Q: The target is a DUF5753 domain-containing protein from Streptosporangiaceae, possibly just one domain of it.

Target sequence: MSICAHRLACEEETRHQRLAMLRHALQQQGHPSTLVRHRHGRWSLKSGGQTVYCGGADGVYAYITQHGLILVPADDDNLAHAVQRLIDGHLR

Starting nanobody, numbered sequentially along the chain: QVQLVESGGGSVQAGGSLRLSCAASGSIDPNYVLGWFRQAPGKEREGVAALFRSVGATYYANSVKGRFTVSLDNAKNTVYLQMNSLKPEDTALYYCAAIFFRGFGDGDDGDYIYWGQGTQVTVSA

Computed backbone of the complex, before any changes:
Amino acid sequence: MSICAHRLACEEETRHQRLAMLRHALQQQGHPSTLVRHRHGRWSLKSGGQTVYCGGADGVYAYITQHGLILVPADDDNLAHAVQRLIDGHLR
Amino acid sequence: QVQLVESGGGSVQAGGSLRLSCAASGSIDPNYVLGWFRQAPGKEREGVAALFRSVGATYYANSVKGRFTVSLDNAKNTVYLQMNSLKPEDTALYYCAAIFFRGFGDGDDGDYIYWGQGTQVTVSA
């Protein structure tokens, strides 16, 4: 039995969870950030004057700037890298 | 506009190896993620491996880590999936994909994904 009734709704919740993971990791480093809800179940994460989105489907997700540039893959293996890039304030 | 053509699928016994190829037609912006997805009968499609070229990173599903390797030959514009130590649960239709992550979606559209037609991999016990 599927946990989610609709595939699109499941993917948006997964993207939300990936942003929540990043927010948590940033908070552990003492770096403030805020999750912001948008239309259609979409979210963004505001951190240090930057806005981060999560895109992807079917297990392949990425953290992305508001300009459409990939920061890193949005998974456990790359979470520390994402945090470091946001703390360093890298611009694309 | 990108067309992707997979090849290299086939039948193999458990413990065997296969190498899938995905030839891309046309120019692919480095910000596109190149990857492999698979779908077994009666199951949802899942990401297997992906190259995040613009940042030099890779993704692997936990079920394939240590066994599968994704790579790119820039000169041939071809993505490979090296599959070692194959198991019956790896049996699936494998798709190559080029993914443009939009990140910000304000409507019905999500990421843009260009799919290949798929190549079958069958692993017998």
């Amino acid at each position: 039995m599927s946990i989610c009734a609709h595939r699109l709704a499941c993917e948006e919740e997964t993207r939300h969870q990936r942003l929540a993971m990043l927010r948590h990791a940033l908070q552990q480093q003492g770096h403030p950030s805020t999750l912001v809800r948008h239309r259609h179940g979409r979210w963004s994460l505001k951190s240090g004057g930057q806005t981060v989105y999560c895109g992807g489907a079917d297990g392949v997700y990425a953290y992305i700037t508001q300009h459409g540039l990939i920061l890193v893959p949005a998974d456990d293996d790359n979470l520390a890298h994402a945090v470091q890039r946001l703390i360093d304030g890298h611009l694309r | 506009q990108v067309q992707l053509v997979e090849s290299g699928g086939g039948s193999v016994q458990a413990g065997g190896s296969l190498r899938l190829s995905c030839a891309a037609s046309g120019s692919i912006d480095p910000n596109y993620v190149l990857g492999w997805f698979r779908q077994a009968p009666g199951k949802e499609r899942e990401g297997v491996a992906a190259l995040f070229r613009s940042v030099g990173a890779t993704y692997y599903a936990n079920s394939v880590k240590g066994r599968f390797t994704v790579s790119l030959d820039n000169a041939k514009n071809t993505v490979y999936l090296q599959m070692n130590s194959l198991k019956p649960e790896d049996t699936a239709l494998y798709y190559c994909a080029a993914i443009f992550f939009r990140g910000f979606g304000d409507g019905d559209d999500g990421d843009y994904i260009y799919w290949g037609q798929g190549t079958q991999v069958t692993v017998s016990a």

A: All structures and binding effects here come from evaluating computer-modelled interfaces, not from measurement.

Q: What does G to S at position 103 do? This CDR3 glycine has no steady target contact.

A: Predicted binding is about the same. The serine only grazes target G68, apparently adding little. The starting design remains the parent sequence.

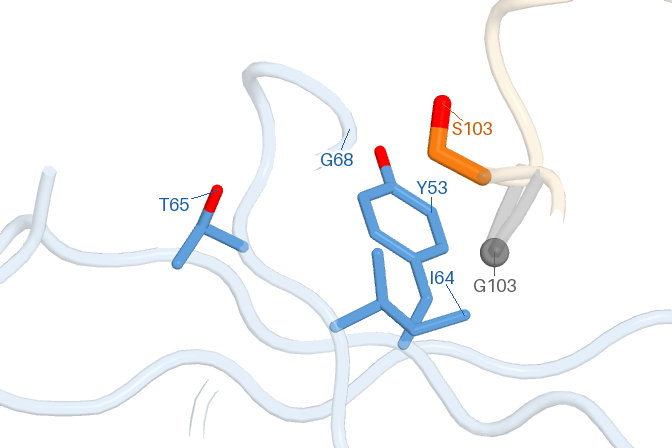
G to S at position 103 near target I64 and G68, with old side chains gray, new ones orange and target residues blue. Each close-up shows one of several predicted models, with close polar atoms joined by dashes; a bond that most other predictions lack is treated as absent in the text.

Q: Suppose that mutation comes with F to G at position 52 and G to A at position 107. In CDR2, F52 rests on target V60, A62, I70 and P73, while binder G107 brushes target H40.

A: Predicted binding is far weaker, and the model finds no reliable pose. Removing a ring from that hydrophobic patch is a plausible cause, though the mutation is not isolated.

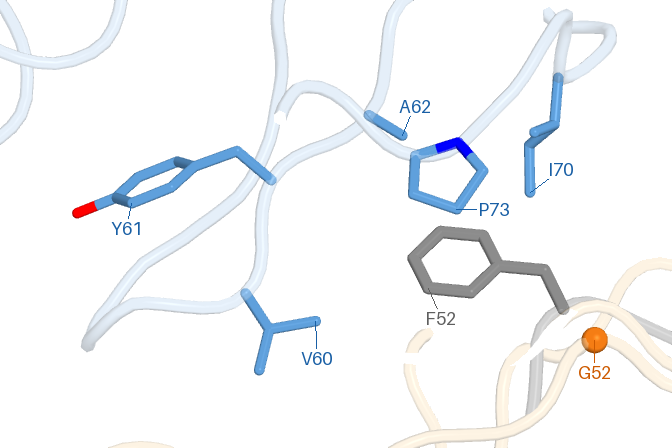
F to G at position 52, overlaid on the parent's pose, with target V60, A62, I70 and P73.

Q: What about F to W at position 104, G to Y at position 105 and D to R at position 109? Binder F104 lies against target Y53, G105 has no stable partner, and the backbone of D109 hydrogen-bonds to target R42.

A: The predicted effect is neutral. Binder W104 spreads over target H38, R42 and Y53, Y105 finds no lasting contact, and R109 only skims target R42. Gains and losses may cancel. The parent sequence stays.

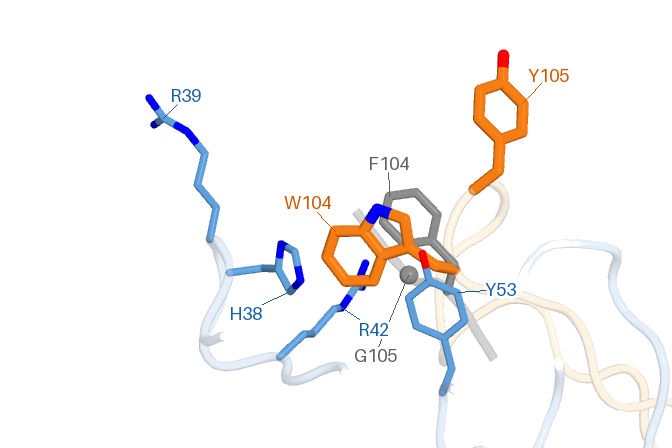
F to W at position 104 and G to Y at position 105, near target H38, R42 and Y53.

Q: And A to P at position 57 with D to Y at position 111? Binder A57 touches target P73, and D111 hydrogen-bonds to the backbone of target G56.

A: This mutant is expected to be a weaker binder and is dropped. The proline still touches target P73, while the tyrosine hydrogen-bonds to target R15 and lies on target G56 and A57. These contacts do not explain the decline. Proline might strain CDR2, or losing the negative charge near R15 might matter.

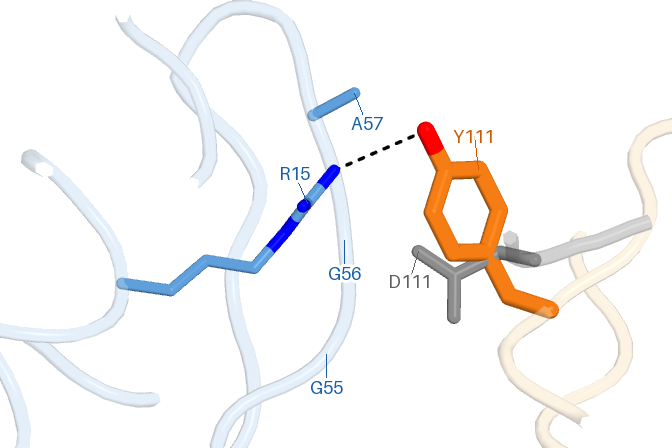
D to Y at position 111, with target R15, G56 and A57.

Q: How do F to P at position 52 and G to D at position 107 fare? They replace the ring on the target's V60 and I70 patch and the glycine near target H40.

A: By the model, the mutant is much less likely to bind, with no dependable pose. Proline probably cannot cover the patch as the ring does, but the aspartate could also contribute.

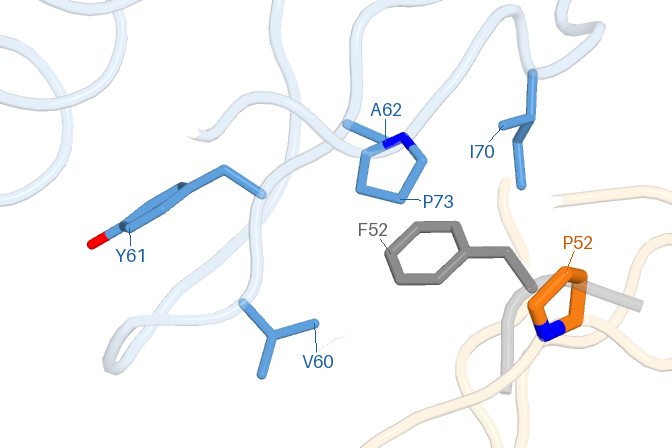
F to P at position 52, overlaid on the parent's pose, with target V60, A62, I70 and P73.

Q: What about G to A at position 105, which makes no steady contact?

A: Predicted binding hardly changes, so the parent sequence stands. Like tyrosine here, alanine stays clear of the target, suggesting that this side chain lies outside the interface.

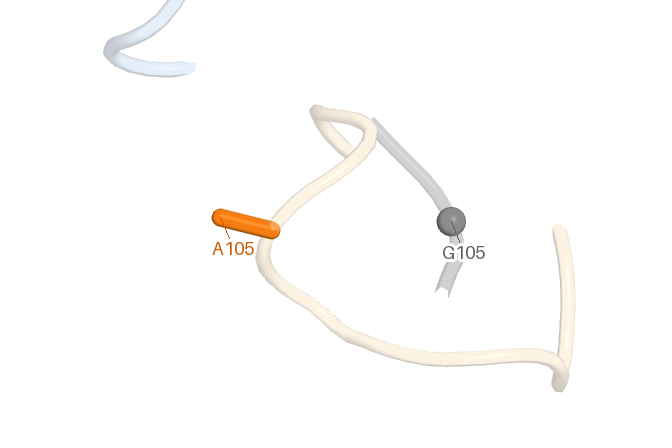
G to A at position 105, with no target residue close enough to draw.

Q: And D to Y at position 108, another CDR3 residue without a steady partner?

A: Predicted binding is stronger, and this becomes the parent sequence. The tyrosine lies against target R42, and binder I99 now touches target V60. An aromatic face suits arginine's long, flat-ended side chain, which may explain the gain.

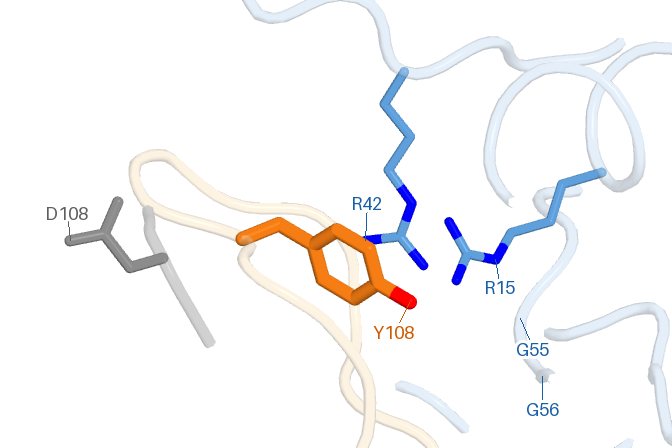
D to Y at position 108, with target R15, R42, G55 and G56.

Q: What follows from V to T at position 33, Y to R at position 59 and F to L at position 101? Binder V33 grazes target V60 and I70. Binder Y59 rests on target G59 and V60, hydrogen-bonding to the G59 backbone, and F101 covers target G55, A62, I64 and I70.

A: The predicted effect is strongly negative, and no convincing pose emerges. Each mutation makes a residue on the target's nonpolar surface smaller or more polar, so any of them could be responsible. None is kept.

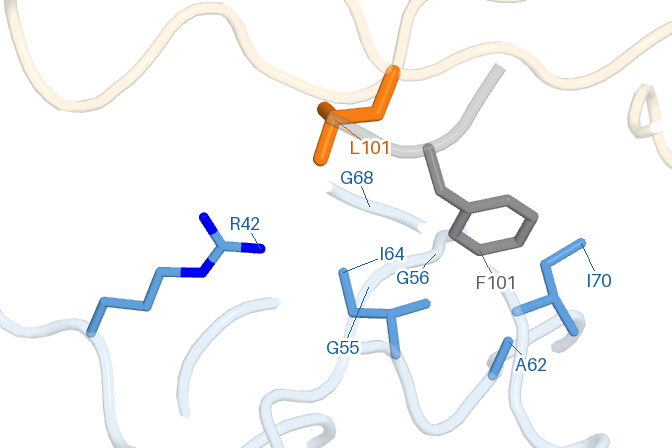
F to L at position 101, overlaid on the parent's pose, with target G55, A62, I64 and I70.

Q: What does F to D at position 52 do alone? In this parent sequence the ring contacts target V60, I70 and P73.

A: Predicted binding is far weaker, with no trustworthy pose. Here position 52 alone accounts for the loss. A short, charged side chain is likely a poor match for these hydrophobic neighbours.

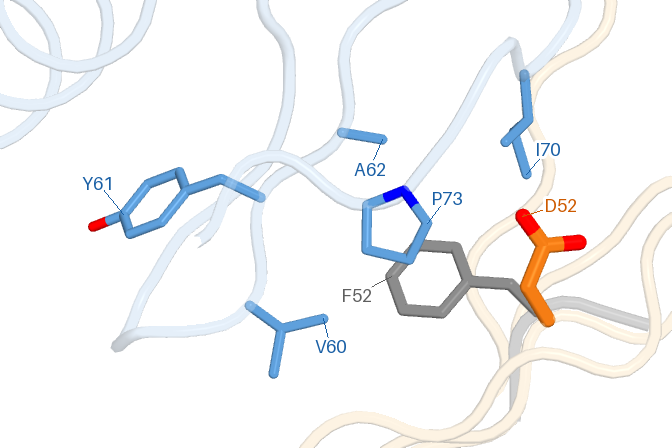
F to D at position 52, overlaid on the parent's pose, with target V60, I70 and P73.

Q: How about F to Y at position 52 with D to E at position 111? The ring sits on that same patch, and the aspartate bonds to the backbone of target G56.

A: The mutant is expected to be a stronger binder and becomes the parent sequence. Binder Y52 contacts target Y61, A62, I70 and P73 and hydrogen-bonds to the Y61 backbone. Binder E111 forms a salt bridge with target R15, presumably through its longer reach. Either could outweigh the losses, which include the bond from binder Y59 to target G59.

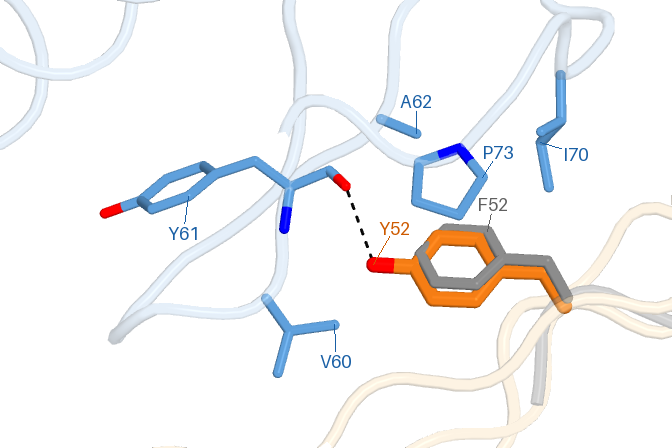
F to Y at position 52, with target Y61, A62, I70 and P73.

Q: What if Y to F at position 52 is paired with D to S at position 109? The tyrosine has its bond to target Y61, and the aspartate now only brushes target R42.

A: The predicted effect is negative, so the parent sequence is retained. Phenylalanine covers the patch without that hydrogen bond, and serine grazes target R15, G55 and G56. Binder N31 also loses its bonds to target G68 and I70, although binder E44 gains a salt bridge to target R7. The result fits a useful hydroxyl at 52 without isolating it.

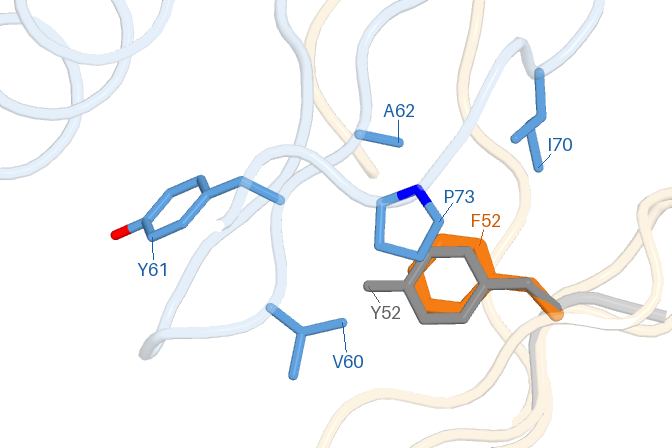
Y to F at position 52, with target V60, Y61, A62, I70 and P73.

Q: What about S to G at position 54, D to G at position 106 and G to E at position 107? Binder S54 lightly touches target I70, D106 has no stable contact, and G107 skims target Y53 and Q66.

A: By the model, this mutant is more likely to bind, and all three mutations enter the parent sequence. Binder G54 makes no steady contact, but the backbone of G106 hydrogen-bonds to target H67. Binder E107 rests on target Y53 and Q66 and hydrogen-bonds to both, while D109 gains a salt bridge to target R42. Glycine's flexibility may let CDR3 settle against this polar edge, though the credit cannot be divided.

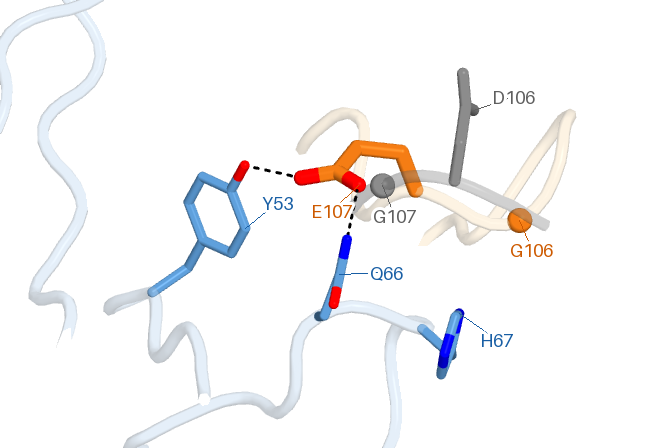
D to G at position 106 and G to E at position 107, with target Y53, Q66 and H67.

Q: And Y to A at position 52? The tyrosine now spans target V60, Y61, A62 and P73 and still bonds to the Y61 backbone.

A: Predicted binding is weaker, so tyrosine stays. Alanine reaches only target P73. Binder V33 and A50 pick up contacts with target I70 and V60, respectively, but apparently cannot replace the ring and its hydrogen bond.

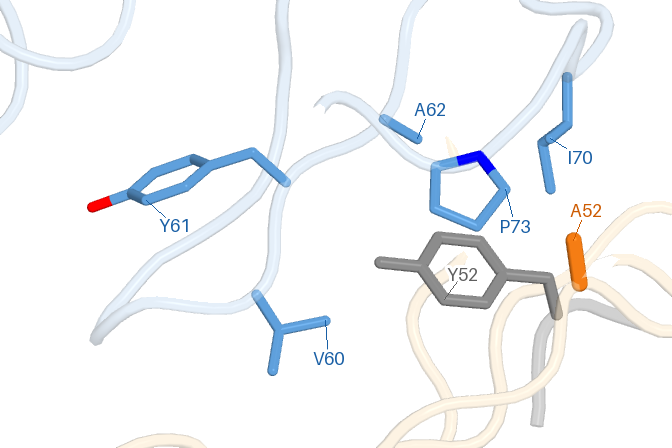
Y to A at position 52, with target V60, Y61, A62 and P73.

Q: What of Y to P at position 52 with R to I at position 102? The tyrosine has those same contacts, and the arginine just grazes target G68.

A: A weaker binder is expected, and neither mutation is kept. Proline touches target I70 and P73 but lacks the bond to Y61, and isoleucine has no steady partner. Losing the ring is again the likely cost. A pose survives, unlike with the earlier proline, perhaps because CDR3 now offers more support.

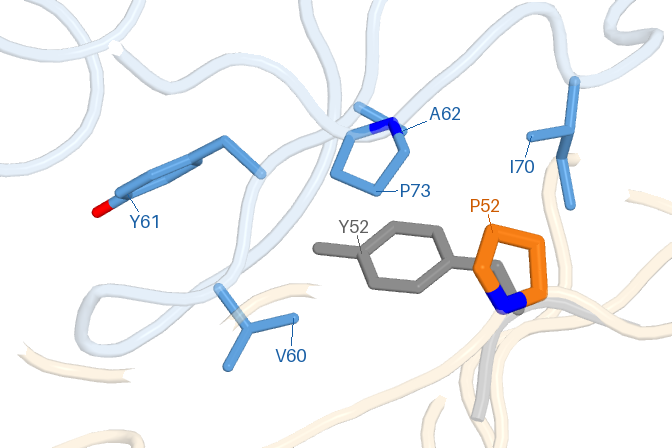
Y to P at position 52, with target Y61, A62, I70 and P73.

Q: How does A to I at position 57 fare? The alanine touches target P73.

A: Predicted binding is essentially unchanged, and the parent sequence stays. Isoleucine reaches target V72 as well as P73, so there seems to be room for bulk but little reward.

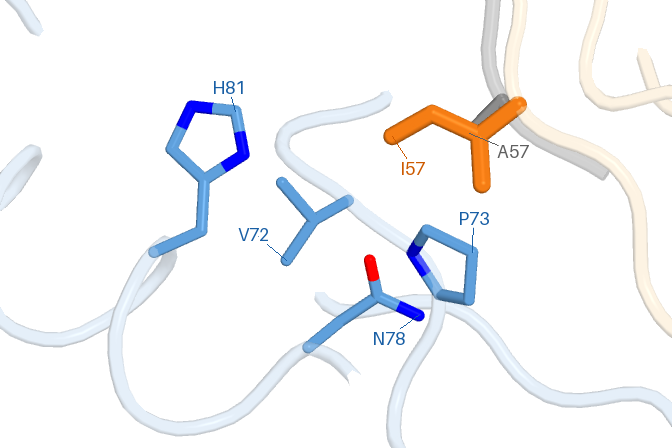
A to I at position 57, with target V72 and P73.

Q: What about Y to K at position 108 with E to M at position 111? Binder Y108 lies against target R42, Y53, I64 and G68 and shares a backbone hydrogen bond with target Q66. Binder E111 pairs with target R15.

A: The predicted effect is strongly negative, and both are discarded. Lysine only brushes target R42, whose charge may repel it, and methionine rests on target G56 without the salt bridge. Binder F104 takes over some of the tyrosine's contacts, but G106 and E107 lose their bonds to target H67 and Y53. Either mutation could have unsettled the loop.

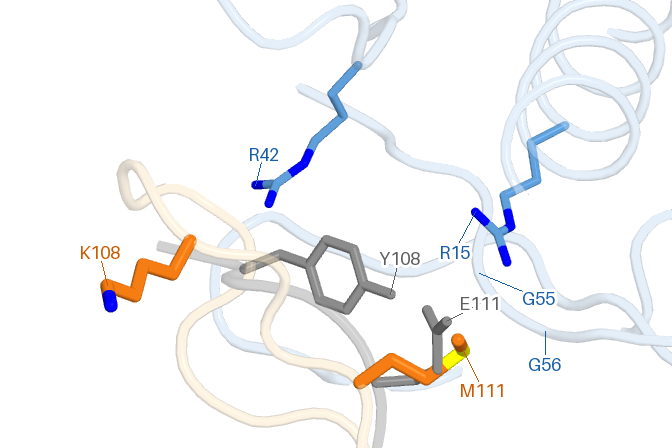
Y to K at position 108 and E to M at position 111, with target R15, R42 and G56.

Q: Which design is best overall?

A: It is the last parent sequence, which differs from the start by carrying Y52, G54, G106, E107, Y108 and E111. Its predicted binding is far stronger, and the model is confident in the interface.

Final sequence: QVQLVESGGGSVQAGGSLRLSCAASGSIDPNYVLGWFRQAPGKEREGVAALYRGVGATYYANSVKGRFTVSLDNAKNTVYLQMNSLKPEDTALYYCAAIFFRGFGGEYDGEYIYWGQGTQVTVSA

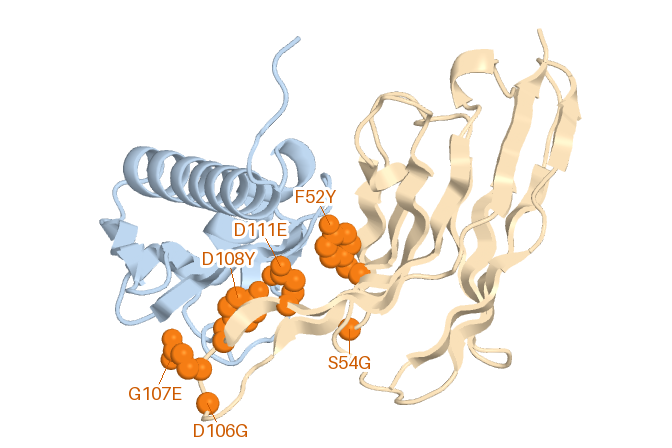
The whole final complex, with the target pale blue, the binder pale orange and mutated side chains as orange spheres.

Q: What does this target want from a binder?

A: The predictions favor an aromatic ring at binder position 52 on the patch around target V60, A62 and P73, probably best a tyrosine that also bonds to the Y61 backbone. Binder F101 and Y59 cover adjoining nonpolar surface, though they are changed only as part of a group. Binder N31, F37, R45, G47 and K65 supply further contacts but are never varied.

In CDR3, the predictions favor tyrosine at 108 against target R42. With less certainty about each, they favor glycine at 106 and glutamates at 107 and 111, the former meeting target Y53 and Q66 and the latter R15. Changes at 103 and 105, or isoleucine at 57, offer little. The predictions argue against small or charged replacements and proline at 52, and against giving up the ring at 108 together with the negative charge at 111.